Side-chain changes in a minibinder against a polyhydroxyalkanoic acid system protein

A lone methionine, on a loop between two strands, marks the target site in this polyhydroxyalkanoic acid system protein from Alphaproteobacteria. The rest of the site is largely hydrophobic, with several charged and polar side chains. All structures and outcomes described here come from computation rather than experiment.

Target sequence: MSAPIELDIPHQLGKTAVRERLDGGIGKIGRLIPGGAQVEHRWEGDTMHFTVGAMGQTIGCRATVSDSNVHAIVDLPGFLGLFAGKIRDVIQQEAPKLLK

Starting binder, 79 residues: MFLYLIVLILILFAAKAEGKSDVKAMNDMFDVVIKYSKKDDSKKTIRKFLKDLEKVMRKHKVSEKYINMARRKVGQYLQ

Structure prediction before any mutation:
């Protein structure tokens, strides 16, 4: 049973600046993961589809960028879904710092 | 700063990489991350975060490989 995380993150940067921050941040994510990671992303209109794969596991994220909001959906594999509420709390606390 | 998100990601992949999943261990580690994510960004607070996280990881016998990875990542924010 999966429990995707859904968040709204307000910003005052505008779409262009947020897209640049998301694009710039993708290159750094591979360095966060022990042992290296396969990080891929693509844009479909204003939505970035982002995946991080390592050690046979994949976490997917979809971020839809608006003029004053980013709507994020994070798909967790079944086991990690047990911790979705706690994972959401950390993202809620940290993600706005990206968009200031 | 994004320290706590970085450590969260580390914990998520470390748990999957070892193929061992202890719900209590994961909850205890996430609770430490959540607790400190709400505090200030001072180096004193970050040092306490590392100490508490290592204590929980050792309590649950998390391999030294991942404890050392966490220490290195957190240490980058103490420079």

The binder meets the target mainly through its first two helices. Each step makes several changes to the parent, the best design so far, and is compared with it.

Step 1. If M1W, I6E and L12Y are made, the binder is predicted to bind far worse, and the parent stays. In the parent, binder Met1 only grazes the target, Ile6 rests on target Leu32, and Leu12 on target Leu80 and Ile87. The variant cannot be placed reliably. A charge and a bulky polar ring plausibly suit these hydrophobic surfaces poorly, though no change is tested alone.

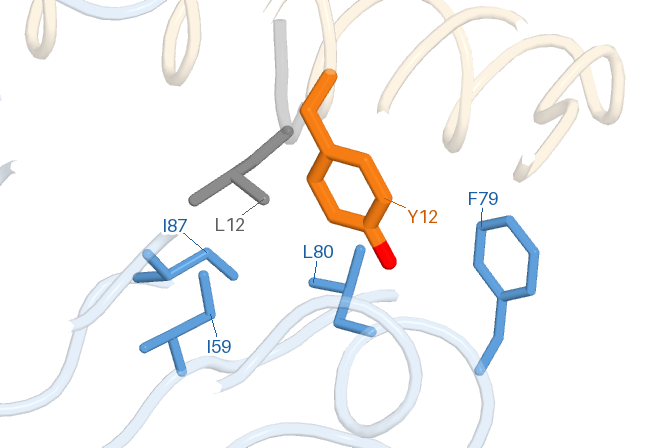
L12Y, laid onto the parent's pose near target Ile59, Phe79, Leu80 and Ile87, with the old side chain gray, the new one orange and the target's residues blue. The close-ups each come from a single predicted structure, whose polar contacts are dashed; only those that persist from model to model count as bonds in the text.

Step 2. In a word, the predicted effect of K16H and Y36F is neutral, so the parent is retained. Binder Lys16 lies against target Gln57 and Phe79, and histidine keeps only the Gln57 contact. Neither ring at binder position 36 steadily touches the target. The contact between Lys16 and target Phe79 thus seems dispensable here.

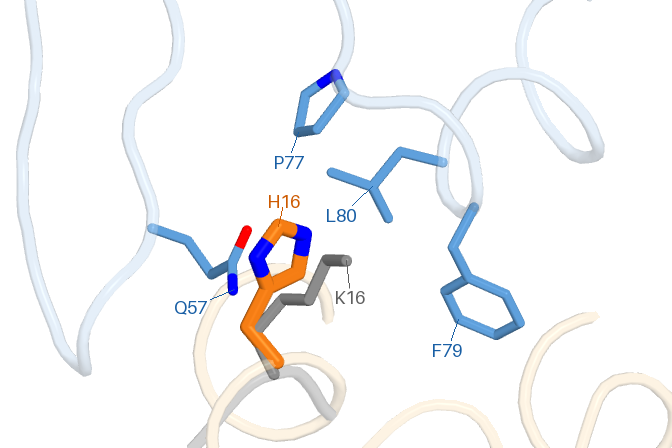
K16H beside target Gln57, Pro77, Phe79 and Leu80.

Step 3. L3F and F30W are evaluated for their effect on binding, and the computed call is unfavorable; neither is kept. Binder Leu3 only brushes target Glu94, whereas Phe30 sits against target Phe83, Lys86 and Ile87. No dependable pose emerges for the variant. Tryptophan may be too large for that space, although L3F could also contribute.

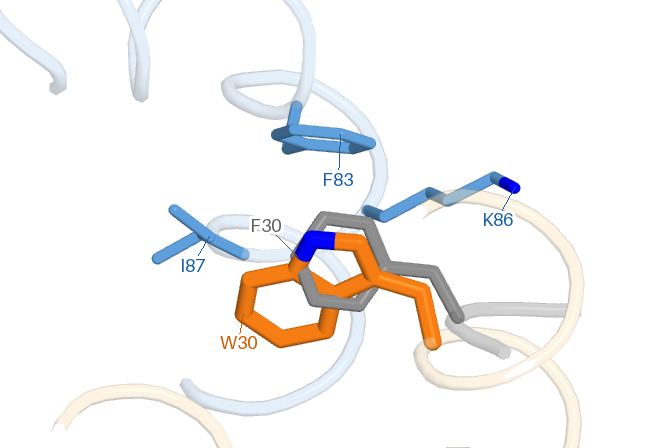
F30W among target Phe83, Lys86 and Ile87.

Step 4. With F13M, K73M and Q76N, the binder is expected to bind far better, and this design becomes the parent. Binder Met13 keeps target Ala54 and Ile59 but trades Ile33 and Val52 for Gln57. Binder Met73 loses the lysine's hydrogen bond to the backbone of target Arg31 and only skims Leu32, while binder Asn76 just reaches that arginine. The pose shifts: binder Met1 gains a backbone hydrogen bond to target Glu94, which binder Tyr4 and Leu5 leave, and Phe2 moves from target Leu98 to Ile91 and Glu94. The gain may come from this reseating, but no single change can be credited.

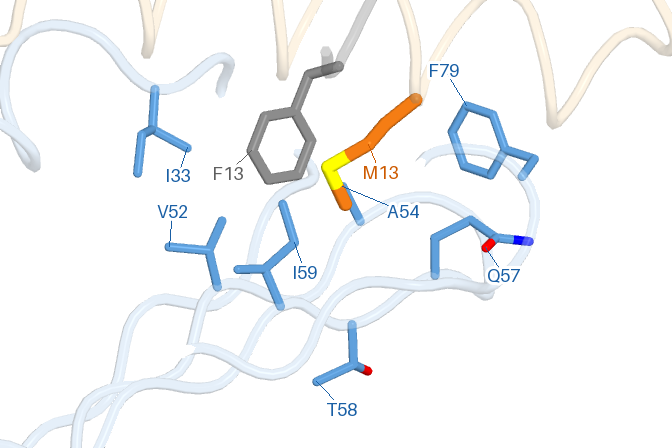
F13M with target Ile33, Val52, Ala54, Gln57 and Ile59.

Step 5. Summed up briefly, the prediction for M13T and K16T is far worse, and both are dropped. Binder Thr13 touches target Gln57 but no longer Ala54 or Ile59, and binder Ala17 loses target Met55. Binder Thr16 still meets target Phe79, as the lysine does. A short, polar threonine at position 13 probably cannot cover the hydrophobic face of the target's strands.

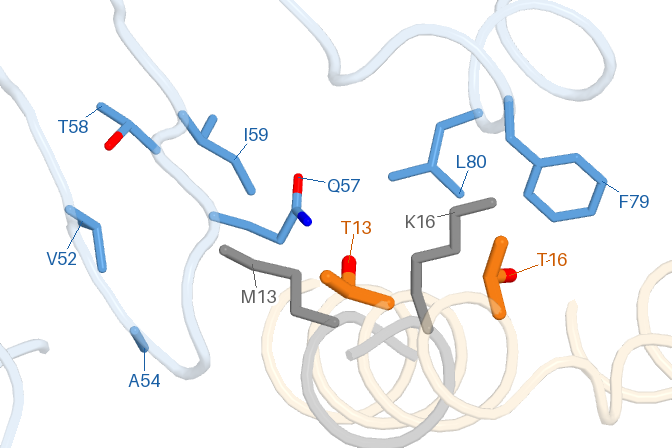
M13T and K16T near target Ala54, Gln57, Ile59 and Phe79.

Step 6. Assessed for binding, F2D and F30L receive a neutral prediction, leaving the parent in place. Binder position 2 exchanges packing against target Ile91, Glu94 and Ala95 for a salt bridge with target Lys28. Binder Leu30 keeps target Phe83 and Lys86 but loses Ile87. As the pose shifts, the second helix gains contacts elsewhere and the first loses some, so the effects may cancel.

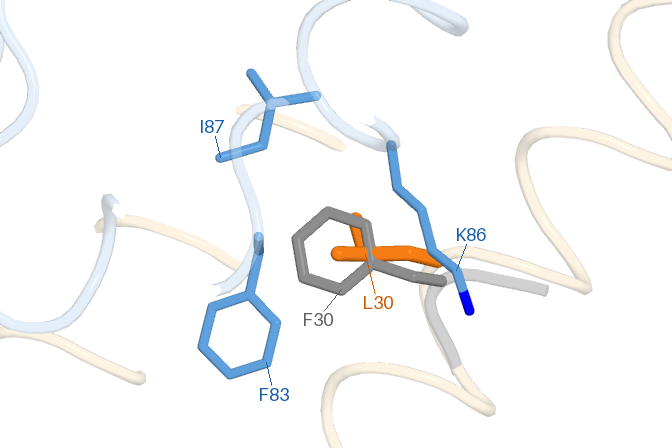
F30L among target Phe83, Lys86 and Ile87.

Step 7. If L5F and M69R are introduced, modelled binding is worse, and the parent stands. Binder Leu5 lies on target Ile87 and Val90, whereas phenylalanine finds no steady partner, and binder Ile9 loses target Leu80. Binder position 69 stays marginal, grazing target Met55 instead of Pro34. The rigid ring probably fits this helical surface less well than leucine.

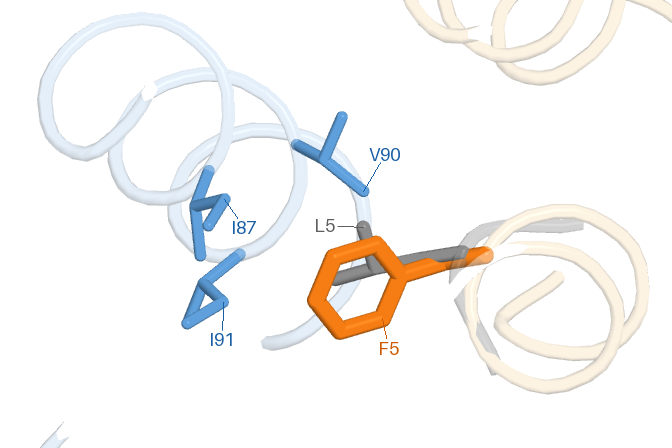
L5F beside target Ile87, Val90 and Ile91.

Step 8. The short verdict on M1I and F30Y is far worse predicted binding, so neither goes forward. In the parent, binder Met1 makes its backbone hydrogen bond to target Glu94, and Phe30 contacts target Phe83, Lys86 and Ile87. The variant has no trustworthy pose. Together with steps 3 and 6, this suggests that position 30 tolerates a smaller side chain more readily than a larger, more polar one, although each test includes another change.

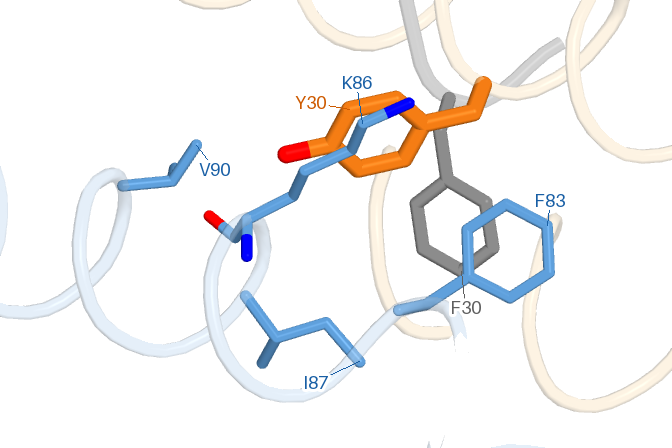
F30Y with target Phe83, Lys86, Ile87 and Val90.

Step 9. M13F and K16Y are evaluated together, and the computed call is strongly unfavorable; the parent remains. Binder Phe13 touches target Ala54 and Gln57 but loses Ile59, while Tyr16 adds target Gln57 to the existing Phe79 contact. Binder Met1 loses its hydrogen bond, and Phe2 slips from target Ile91 and Glu94 to Leu98. Two rings a helical turn apart may crowd each other and displace the helix.

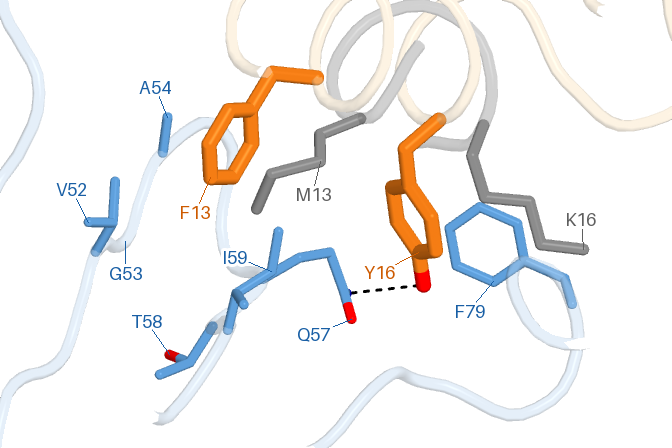
M13F and K16Y near target Ala54, Gln57, Ile59 and Phe79.

Step 10. If A17R and N76Q are made, the binder is expected to bind worse, and they are set aside. Binder Ala17 sits against target Met55, which arginine hardly touches. Binder position 76 remains peripheral, skimming target Leu32 instead of Arg31. The binder's N-terminus slips as in step 9. A long, charged side chain may be a poor partner for the methionine loop.

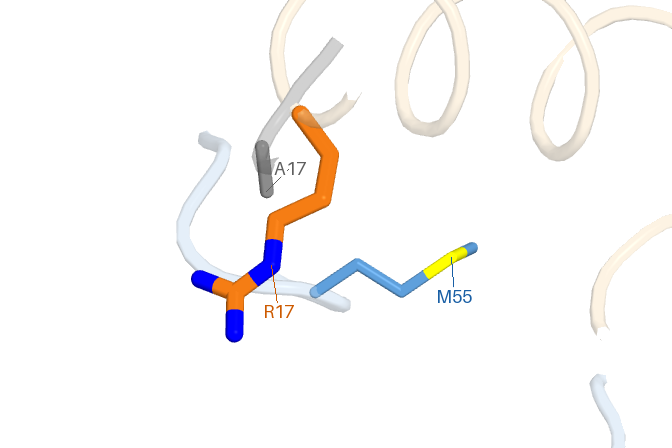
A17R beside target Met55.

Step 11. In one word, the prediction for I6M and M73I is worse, and the parent is unchanged. Binder position 6 keeps target Leu32 but swaps Ile29 for Ile33, while position 73 still only grazes target Leu32. The pose shifts, with binder Met1 and Phe2 leaving target Glu94 and binder Tyr4 and Leu5 returning to it. This apparent reversal of step 4 may explain the decline.

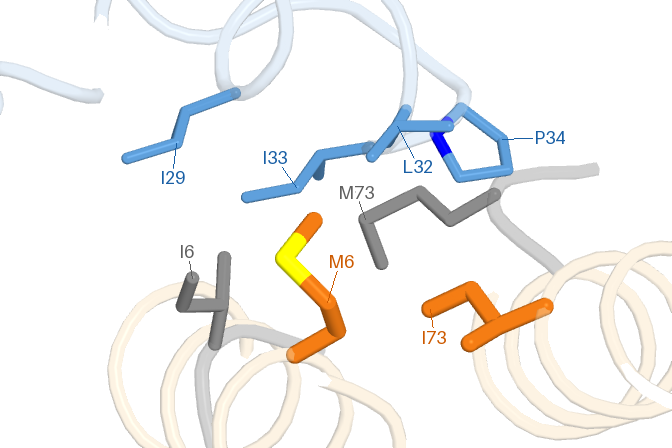
I6M and M73I with target Ile29, Leu32, Ile33 and Pro34.

Step 12. A15M and I34V are assessed for binding, and the computed call is favorable, making this the new parent. Binder position 15 has no steady target contact before or after, and Val34 meets target Lys86 as isoleucine does. Elsewhere, binder Phe30 gains target Leu80 as binder Ile9 loses it, and binder Ser37 reaches target Val90. The changed residues' own contacts do not explain the gain.

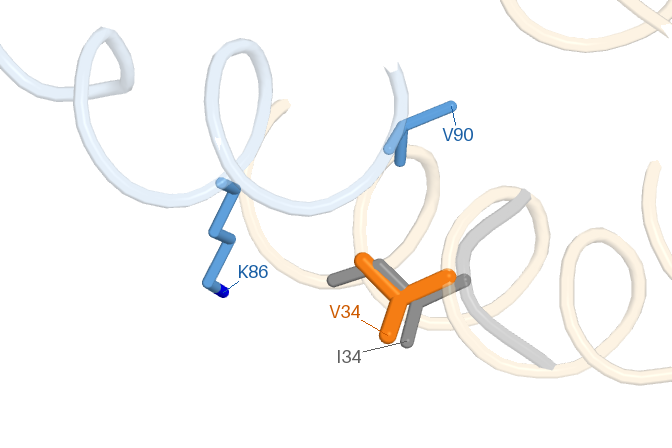
I34V beside target Lys86 and Val90.

Step 13. With L10T and M13F, the binder is predicted to bind better, and both are carried forward. Binder position 10 moves from target Ile33 to Pro34, which binder Met73 also reaches. Binder Phe13 keeps target Ala54, Gln57 and Ile59 and adds Met55, Pro77 and Phe79. Since M13F also appears in step 9, its value seems to depend on its neighbors; the smaller Thr10 may let the ring settle in.

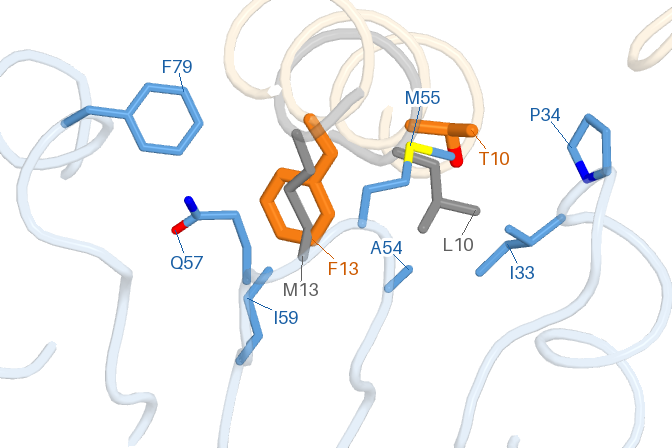
M13F and L10T near target Ile33, Pro34, Ala54, Met55, Gln57, Ile59 and Phe79.

Step 14. Put briefly, F2Y and F13W give far worse modelled binding and are discarded. Binder Tyr2 keeps target Glu94 but loses Ile91 and Ala95. Binder Trp13 gains target Val52 but loses Pro77 and Phe79. The added hydroxyl may disfavor a hydrophobic patch, and the larger indole may fit less well, but their shares cannot be separated.

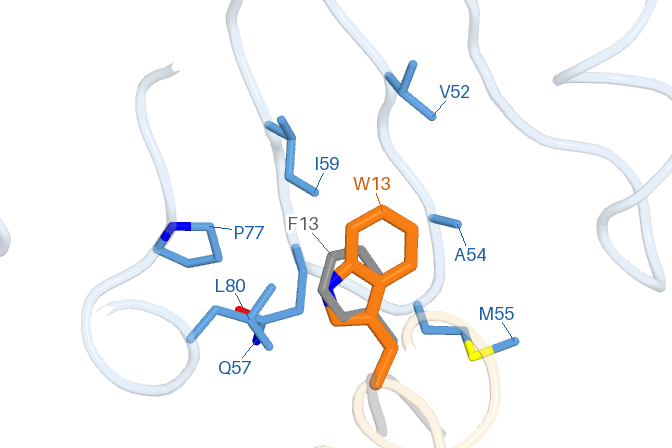
F13W with target Val52, Ala54, Met55, Gln57, Ile59 and Pro77.

Step 15. On evaluation, M1N, F2L and T10L draw a strongly unfavorable prediction, and the parent holds. Binder Asn1 preserves the backbone hydrogen bond to target Glu94, but Leu2 loses target Ile91 and Ala95. Binder Leu10 returns from target Pro34 to Ile33, and binder Val33 loses target Val90. Reduced packing at position 2 and renewed bulk at position 10 are both plausible causes.

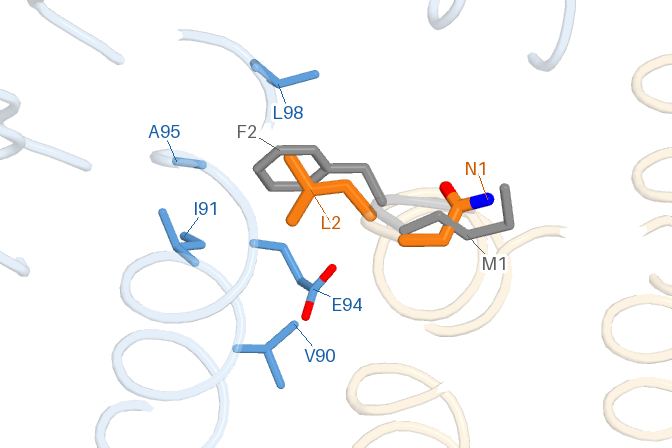
F2L and M1N near target Val90, Ile91, Glu94, Ala95 and Leu98.

Step 16. If F13W and M26Y are made, the binder is expected to bind worse, so neither is adopted. Binder Trp13 again gains target Val52 and loses Pro77, though it now retains Phe79. Binder Met26 spans target Phe79 and Phe83, whereas tyrosine meets only Phe83. Extra bulk may spoil the fit at either position.

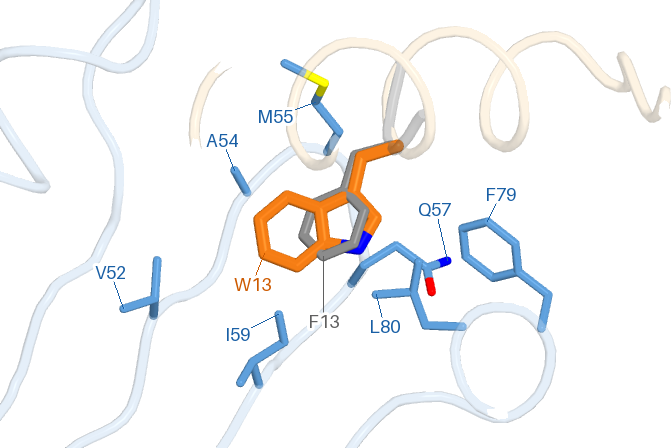
F13W with target Val52, Ala54, Met55, Gln57, Ile59 and Phe79.

The best design overall comes from step 13. It carries L10T, A15M, I34V, K73M and Q76N, with position 13 back at phenylalanine. It is predicted to bind far better than the starting binder, and its interface is modelled with confidence.

Final sequence: MFLYLIVLITILFAMKAEGKSDVKAMNDMFDVVVKYSKKDDSKKTIRKFLKDLEKVMRKHKVSEKYINMARRMVGNYLQ

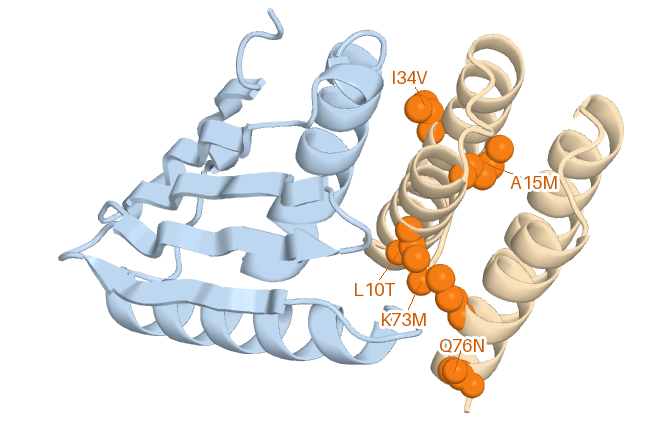
The whole final complex, with the target pale blue, the binder pale orange and the side chains that differ from the start as orange spheres.

The predictions favor a hydrophobic face built around three binder phenylalanines. Phe2 lies on target Ile91, Glu94 and Ala95; Phe13 spans the target's strands, Met55, Pro77 and Phe79; and Phe30 meets target Leu80, Phe83, Lys86 and Ile87. Nonaromatic side chains fill in around them: binder Leu5 on target Val90, Ile6 on target Leu32, a small Thr10 on target Pro34, and a flexible Met26 on target Phe79 and Phe83. Among the polar contacts, target Lys86 takes a hydrogen bond from binder Asn27 and a salt bridge from binder Asp31, neither of which is varied, and target Glu94 takes a backbone hydrogen bond from binder Met1.

The predictions disfavor designs with tryptophan or threonine at binder position 13, tryptophan or tyrosine at 30, tyrosine or leucine at 2, a ring at 5 or 26, paired rings at 13 and 16, or a charge at 6 or 17. Because the changes come in groups, each preference is an inference. Together they favor side chains sized to their patch of the target and to their neighbors, with the binder's N-terminus seated against target Ile91 and Glu94.